# Shaping a minibinder for an Asgard Roadblock/LAMTOR2 protein

The target is a Roadblock/LAMTOR2 domain-containing protein from the Asgard group: MDYSVEREKKRVAAMFDPSFEELQGKLRQIMEEASALAAGIRAWMLLSKEGLPISSAVPQGLEEAEIAAMAASILGVADLAAERMDQGILEEILMTNEKGLMIMKSAGEKAILVLAASKGMKTGLLVYAANTAAEKIAPLL

The starting binder, our first template, has 64 residues: DKKSFIGRFSDESIIKVFRVEAKLWKDGIKEGLPEPIINAVKKQYLKYKKELKKRGVYYLAFLN

Predicted starting complex, target first:
């Protein structure tokens, strides 16, 4: 299957904060490698833990700032829940939804990588792709 | 105490997320969401507000 053709047919807006312009080439390469590992990845976003978008590639019509703000709030409540249940430090959130999978993975101490993948993608493959990408992203920030 | 990562972001980006968090806070109150969820949104809103005021651009968040 030609995964590049499928990705190109989905109109995706690549967006980034101008303050991170010099990182965009490396970030894009890392996410292209993740997409090659896990062909069902449909969107990604890198945000600060404060909920500020650093860089993203999401389908046209999605509100980048809204997604980033919601992800930060979800992670904040999840951190609290893990602490209250004595589960230690939150590492990732996996959301299994009717139409797809999402994962939110820490990329170092300051950032969060969010991936959205199509239904039917193997969860283990998505987790592996997210972990690998987050490890490559963390030292760049 | 720690180097602020928020300080690296552009005025435009901070204004955008400030507007989103302000709406989420208002909507959360309207929907009657649990207080811990409202407080998480409020905490983020206040961080953005503080930064915009520090930069002298808080008023821009209320212009079209």
């Amino acid at each position: 299957m030609d995964y590049s053709v499928e990705r190109e047919k989905k109109r995706v807006a690549a967006m980034f904060d101008p303050s991170f312009e010099e990182l965009q080439g490396k970030l894009r390469q890392i996410m292209e490698e993740a997409s090659a590992l896990a062909a069902g990845i449909r969107a990604w976003m890198l945000l600060s833990k404060e909920g500020l978008p650093i860089s993203s590639a999401v389908p046209q019509g999605l509100e980048e700032a809204e997604i980033a703000a919601m992800a930060a709030s979800i992670l904040g409540v999840a951190d609290l829940a893990a602490e209250r249940m004595d589960q230690g430090i939150l590492e990732e959130i996996l959301m299994t939804n009717e139409k797809g999978l999402m994962i939110m993975k820490s990329a170092g101490e300051k950032a969060i990588l969010v991936l959205a993948a199509s239904k039917g993608m193997k969860t283990g493959l998505l987790v592996y792709a997210a972990n690998t990408a987050a490890e490559k992203i963390a030292p760049l920030l | 105490d720690k180097k602020s990562f928020i300080g690296r972001f552009s005025d435009e980006s901070i204004i955008k997320v400030f507007r989103v968090e302000a709406k989420l806070w208002k909507d959360g109150i309207k929907e009657g969401l649990p207080e811990p969820i409202i407080n998480a949104v409020k905490k983020q809103y206040l961080k953005y507000k503080k930064e915009l005021k520090k930069r002298g651009v808080y008023y821009l968040a209320f212009l079209n």

The target site spans strand residues S48 and I54, a loop from K49 to P53, and a helical surface that includes A65, A69, S73, G76 and V77. It also takes in S19, F20, E109 and K110. Every verdict on binding here is computed from predicted structures, and none is measured. Each design is made from, and compared with, the template, meaning the best binder so far.

## 1. V17->A and Q44->S

The starting binder has no reliable placement on the target, so its contacts are unknown. What happens when V17->A and Q44->S shorten a side chain in each of its first two helices?

The modelled interface deteriorates. The placement remains uncertain, leaving no contacts to explain why.

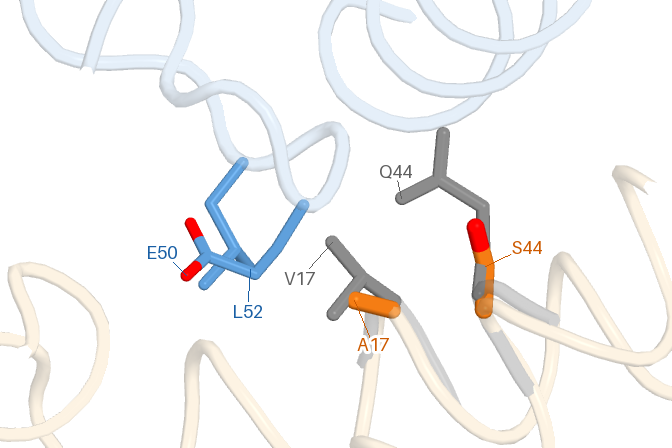
V17->A and Q44->S near target E50 and L52, with old side chains in gray, new ones in orange and target residues in blue. Each close-up shows one of several predicted models, with close polar atoms joined by dashes; some don't hold up in repeat predictions, and the text doesn't count them.

## 2. K3->N

K3->N replaces a positive loop residue, with no known partner, by a shorter, neutral amide. Does the charge matter?

The edit is predicted to be tolerated, with no clear gain. The binder is still not reliably placed, and the template stays.

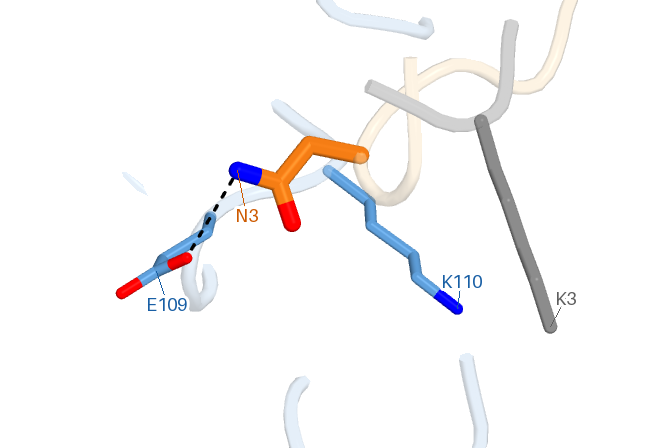
K3->N beside target E109 and K110.

## 3. R8->K and E21->M

R8->K keeps a positive charge in the binder's loop, while E21->M removes a negative one from its first helix. With no contacts to go on, what would you expect?

This design is less likely to bind, by the model. Without a settled pose, the cause stays open.

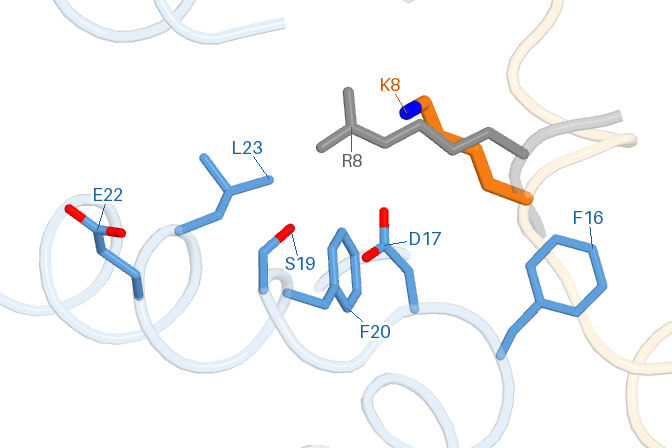
R8->K near target D17, S19, F20 and E22.

## 4. F5->L

F5->L trades an aromatic ring in the loop, its contacts also unknown, for a smaller, branched hydrophobic side chain. Does shape make a difference?

The modelled interface improves, and this design becomes the template. The binder now takes a definite position, with its L5 against target S48 and K110. Leucine probably fits beside the serine and the lysine's hydrocarbon stem more easily than a rigid ring does.

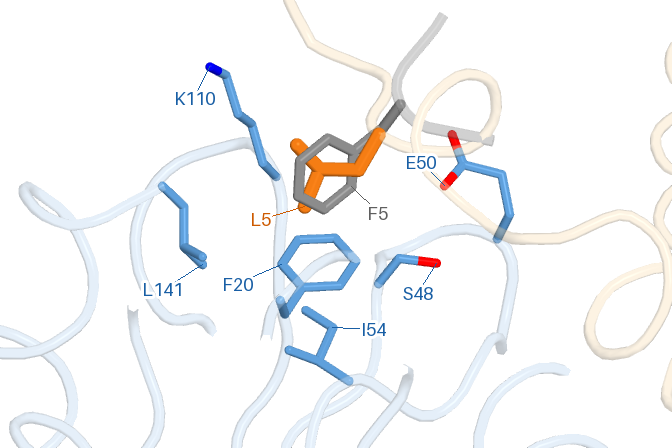
F5->L among target F20, S48, I54 and K110.

## 5. K2->I and E21->Q

Binder K2 grazes target K110, while binder E21 rests on target A69 and hydrogen-bonds to S73. What comes of removing both charges with K2->I and E21->Q?

Predicted binding is about the same, so the template stays. I2 finds no lasting partner, and Q21 keeps the bond to target S73, which apparently needs no charge. Elsewhere, binder R8 gains a salt bridge to target D17 and a hydrogen bond to S19, and binder L24 meets target A69, all without net benefit.

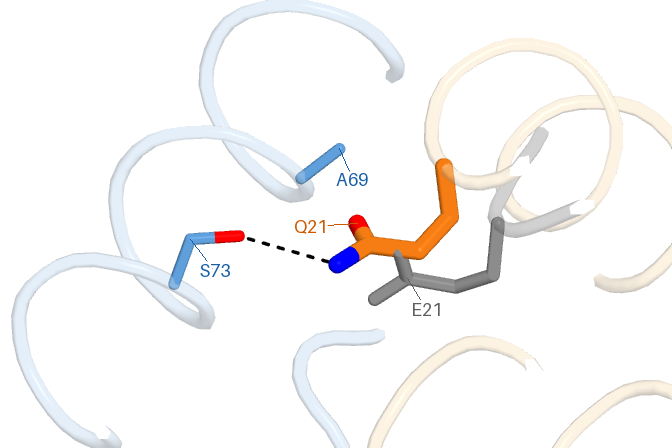
E21->Q beside target A69 and S73.

## 6. R8->V and S10->N

Binder R8 lies against target F20 and makes a backbone hydrogen bond to S19; binder S10 only brushes target D17 and S19. How does the loop take R8->V and S10->N?

The pair is predicted to weaken binding, and the pose becomes uncertain. Valine, branched close to the backbone, may disturb the loop, though either edit could be responsible.

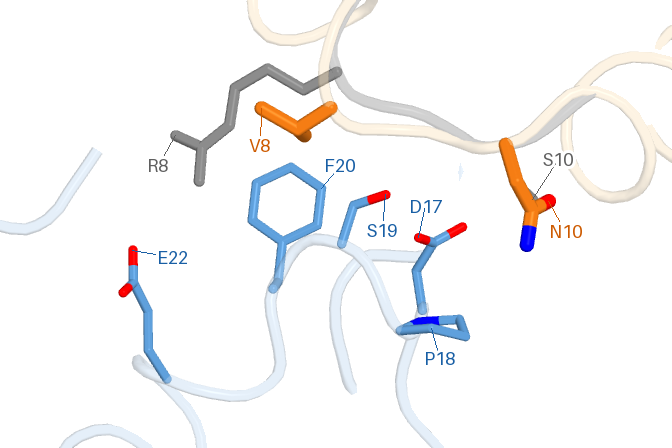
R8->V and S10->N near target D17, S19 and F20.

## 7. K16->G and E21->I

Binder K16 has only a glancing contact with target A65, whereas E21 engages target A69 and S73. What do K16->G and E21->I do?

The modelled interface deteriorates sharply, and no dependable placement survives. Glycine may loosen the first helix, and isoleucine's side chain cannot hydrogen-bond to target S73, but these effects are not separated.

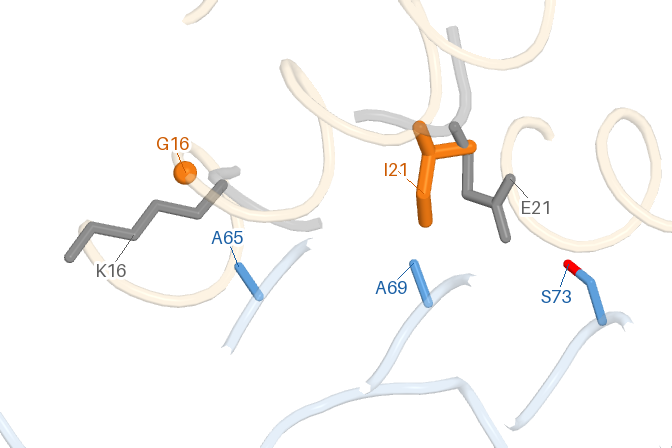
E21->I and K16->G with target A65, A69 and S73.

## 8. I6->T and E21->D

I6->T puts a hydroxyl where binder I6 meets target E50 and L52, and E21->D shortens the acid that reaches target A69 and S73. Are these close enough substitutes?

Together they are predicted to be damaging, and the pose is no longer clear. Threonine may cover target L52 poorly, or aspartate may fall short of S73.

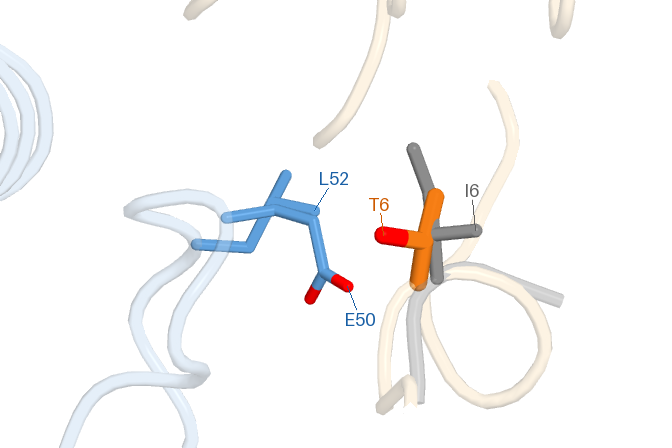
I6->T beside target E50 and L52.

## 9. F9->M

The binder's loop residue F9 nestles among target D17, F20, S48, L52, P53 and I54. F9->M keeps it hydrophobic. Is that sufficient?

By the model, this design is far less likely to bind, and it loses its defined position. The edit stands alone, so the loss belongs to position 9. A flexible methionine probably cannot fill this largely nonpolar patch as a broad, flat ring does.

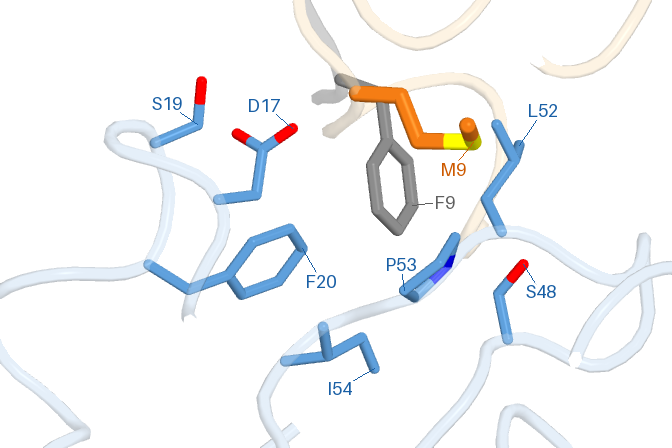
F9->M among target F20, S48, L52, P53 and I54.

## 10. K3->E and L5->F

Binder K3 leans on target E109, and binder L5 on target S48 and K110. What if K3->E reverses the charge while L5->F restores the ring?

The edits are predicted to weaken binding greatly. The placement is uncertain, as in every earlier design with F5, and repulsion between the new glutamate and target E109 may add to the cost.

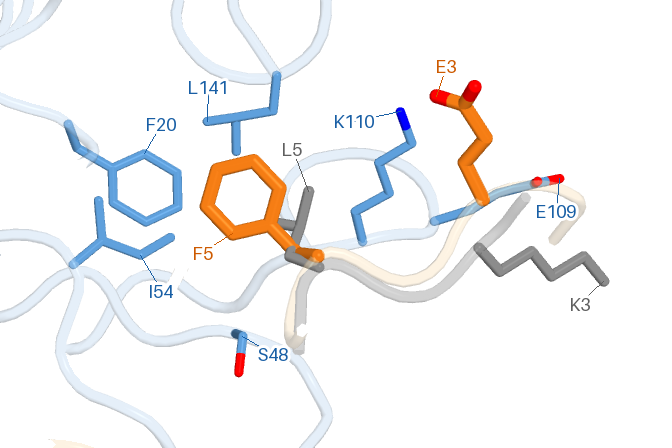
L5->F and K3->E near target S48, E109 and K110.

## 11. A40->R

In the binder's second helix, A40 scarcely reaches target S73 and V77. How does the much longer side chain of A40->R fare?

It is predicted to be damaging, and leaves the pose unresolved. Arginine may be too bulky here, and neither of those target residues offers an opposite charge.

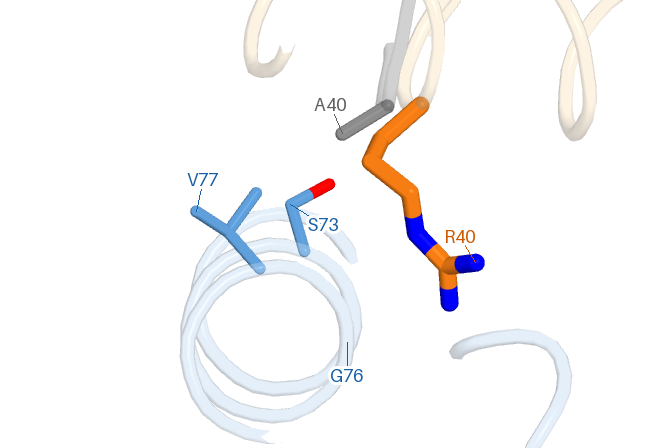
A40->R facing target S73, G76 and V77.

## 12. F9->M and E21->K

F9->M again removes the ring from the patch around target F20 and L52, while E21->K reverses the charge beside target A69 and S73. How do they combine?

The modelled interface deteriorates severely, with no trustworthy pose. Since F9->M alone costs a great deal, we learn little about the lysine.

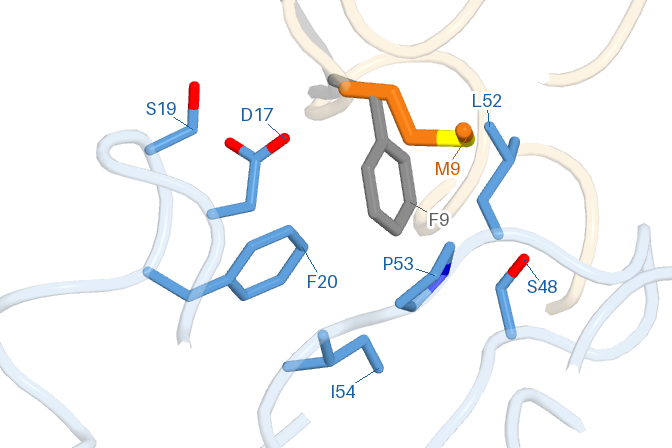
F9->M with target F20, L52, P53 and I54.

## 13. R8->L and A40->V

R8->L replaces the arginine that contacts target S19 and F20, and A40->V modestly enlarges the alanine that skims target S73 and V77. Where does the balance fall?

The pair is predicted to be tolerated but no better, and the template stays. The binder shifts: its L8 has no steady contact, while its V40 settles against target S73, G76 and V77. A gain at position 40 may offset a loss at position 8.

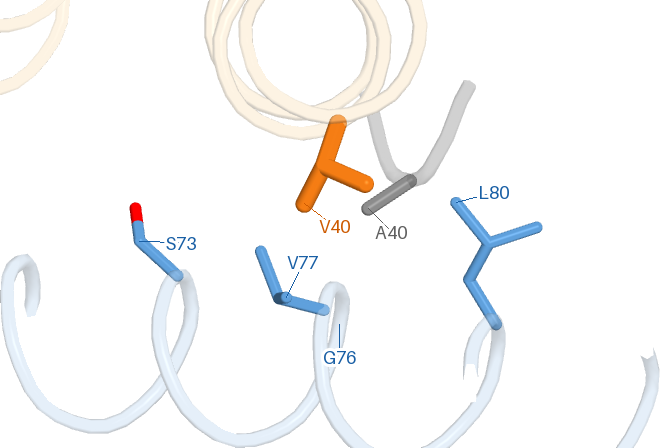
A40->V near target S73, G76, V77 and L80.

## 14. R8->L and Q44->G

Binder Q44 hydrogen-bonds to the backbone of target E50. What happens when Q44->G accompanies R8->L, the edit beside target S19 and F20?

Binding is predicted to weaken drastically, and the binder cannot be placed with confidence. R8->L is tolerated alongside V40, so suspicion falls on the glycine, which removes a bonding side chain and may destabilize the second helix. Its share is not isolated, however.

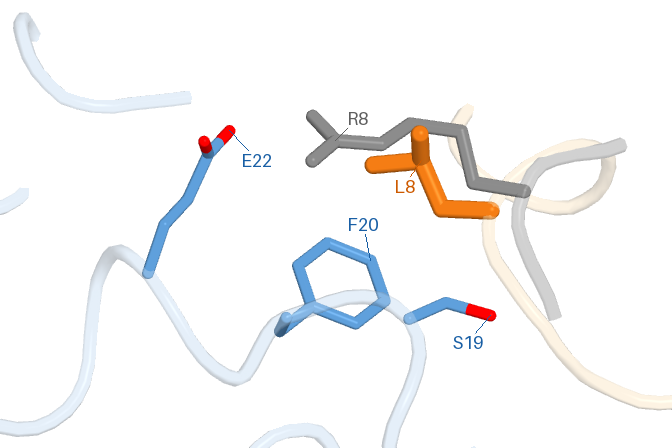
R8->L beside target S19, F20 and E22.

## 15. I6->R

Binder I6 touches both the acidic E50 and the nonpolar L52 of the target. Does I6->R suit such mixed company?

The edit is predicted to be highly damaging, and a clear pose is lost. Compact hydrophobic cover for target L52 seems to matter more than any attraction to E50, a reading that also fits the design with threonine here.

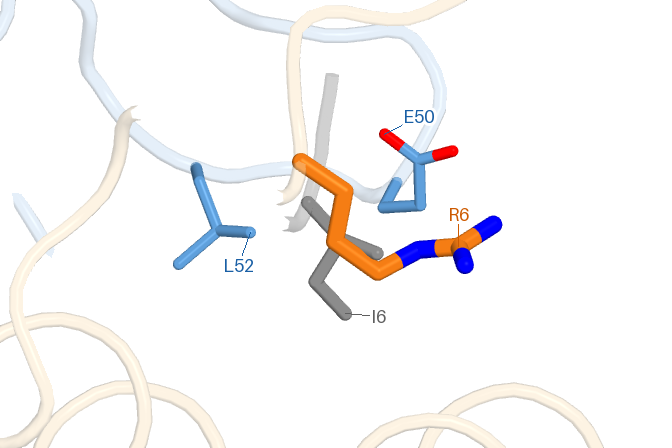
I6->R next to target E50 and L52.

## 16. K3->D and L5->Y

K3->D puts an acid where lysine contacts target E109, and L5->Y puts a phenol where leucine meets target S48 and K110. What is your expectation?

The model makes this design much less likely to bind and gives it no firm placement. As in design 10, crowding by a ring, repulsion between acids, or both could be at work.

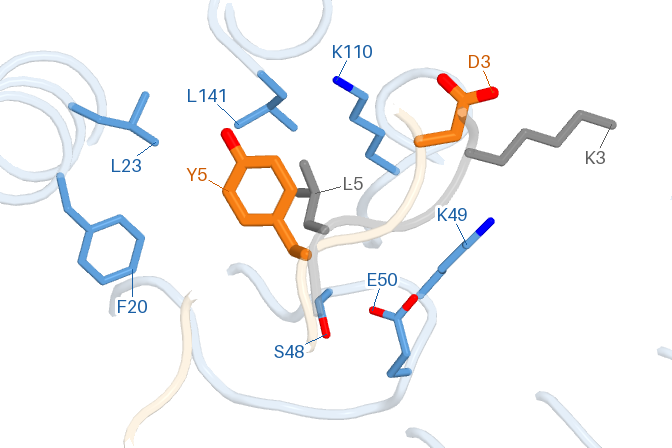
L5->Y and K3->D near target F20, S48, E50 and K110.

## 17. K3->N and A40->V

Binder K3 still rests on target E109, and A40 just reaches target S73 and V77. What do K3->N and A40->V achieve together?

They are predicted to strengthen binding, and both enter the template. N3 keeps contact with target E109 and adds a hydrogen bond to it, while V40 sits against target G76 and V77. Binder Q44 loses its bond to the target E50 backbone. Valine plausibly fills the space over the glycine, but neither edit can take sole credit.

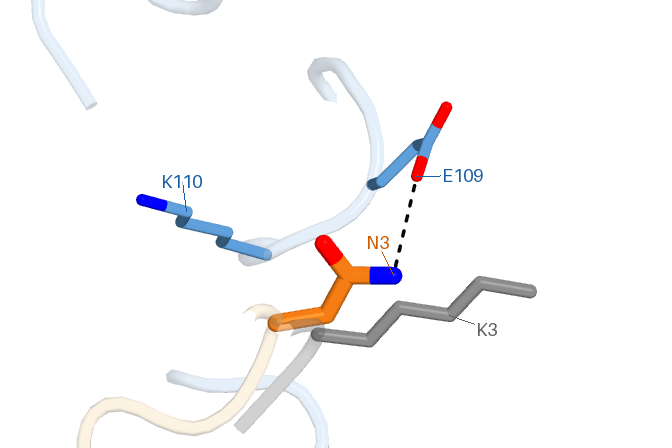
K3->N with target E109 and K110.

## 18. E21->Y and Y48->H

In this template, binder E21 hydrogen-bonds to target S73. Binder Y48, in the second helix, bonds to the backbone of target E50 and lies against E50 and L52. What follows from E21->Y and Y48->H?

The modelled interface improves greatly, giving a new template. Y21 now makes the bond to the target E50 backbone and presses against E50 and A69, while H48 keeps contact with E50. Binder V17 gains contact with target G51, and binder Q44 bonds to the target K49 backbone and touches E50. The two edits may let both helices close around the target loop.

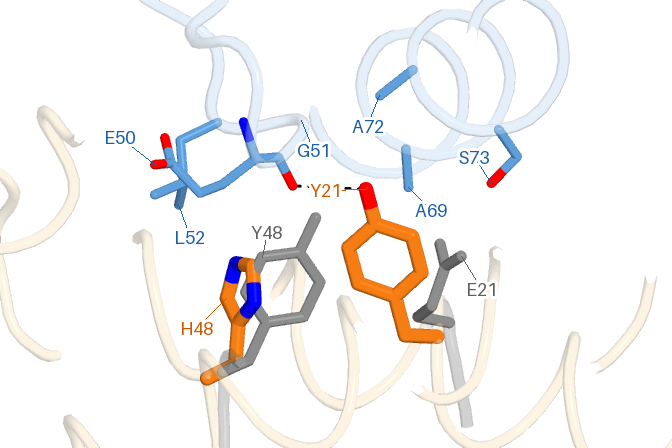
E21->Y and Y48->H around target E50, G51, L52 and A69.

## 19. Y21->Q

Binder Y21 spans target E50 and A69 and bonds to the E50 backbone. Y21->Q offers an amide in place of the phenol. Can it do the same job?

The edit is predicted to weaken binding, so the template keeps tyrosine. Q21 preserves the hydrogen bond but loses the packing, although binder L24 now reaches target A69. The ring itself therefore appears to contribute.

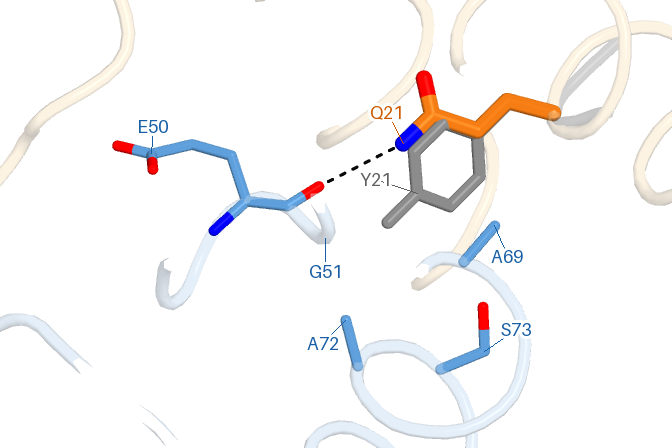
Y21->Q near target E50, G51 and A69.

## What the target asks of a binder

Design 18 is the best overall, carrying K3->N, F5->L, E21->Y, A40->V and Y48->H. By the model, it is far more likely to bind than the start, and its interface is confidently placed.

Its sequence is: DKNSLIGRFSDESIIKVFRVYAKLWKDGIKEGLPEPIINVVKKQYLKHKKELKKRGVYYLAFLN

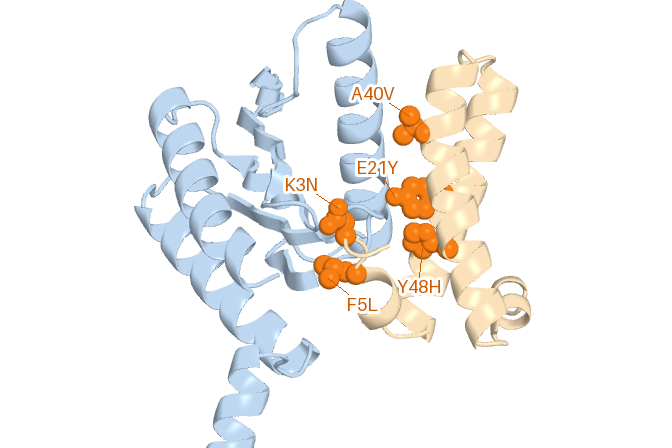
The final complex, with the target in pale blue, the binder in pale orange and side chains that differ from the start as orange spheres.

In the binder's opening loop, the predictions favor hydrophobic side chains of particular shapes: leucine at 5 against target S48 and K110, isoleucine at 6 on target L52, and phenylalanine at 9 among target F20, L52, P53 and I54. Single edits support each choice.

In the helices, they favor tyrosine at 21, which both packs and bonds to the target E50 backbone. With less certainty, since the evidence comes from paired edits, they favor a compact valine at 40 over target G76 and V77, glutamine at 44 and histidine at 48 beside target E50, and, back in the loop, asparagine at 3 by target E109.

The predictions argue against arginine at binder positions 6 and 40, an aromatic ring at 5, and giving up the ring at 9 or 21. Acids at 3 and glycines in the helices are also suspect, though neither is tested alone.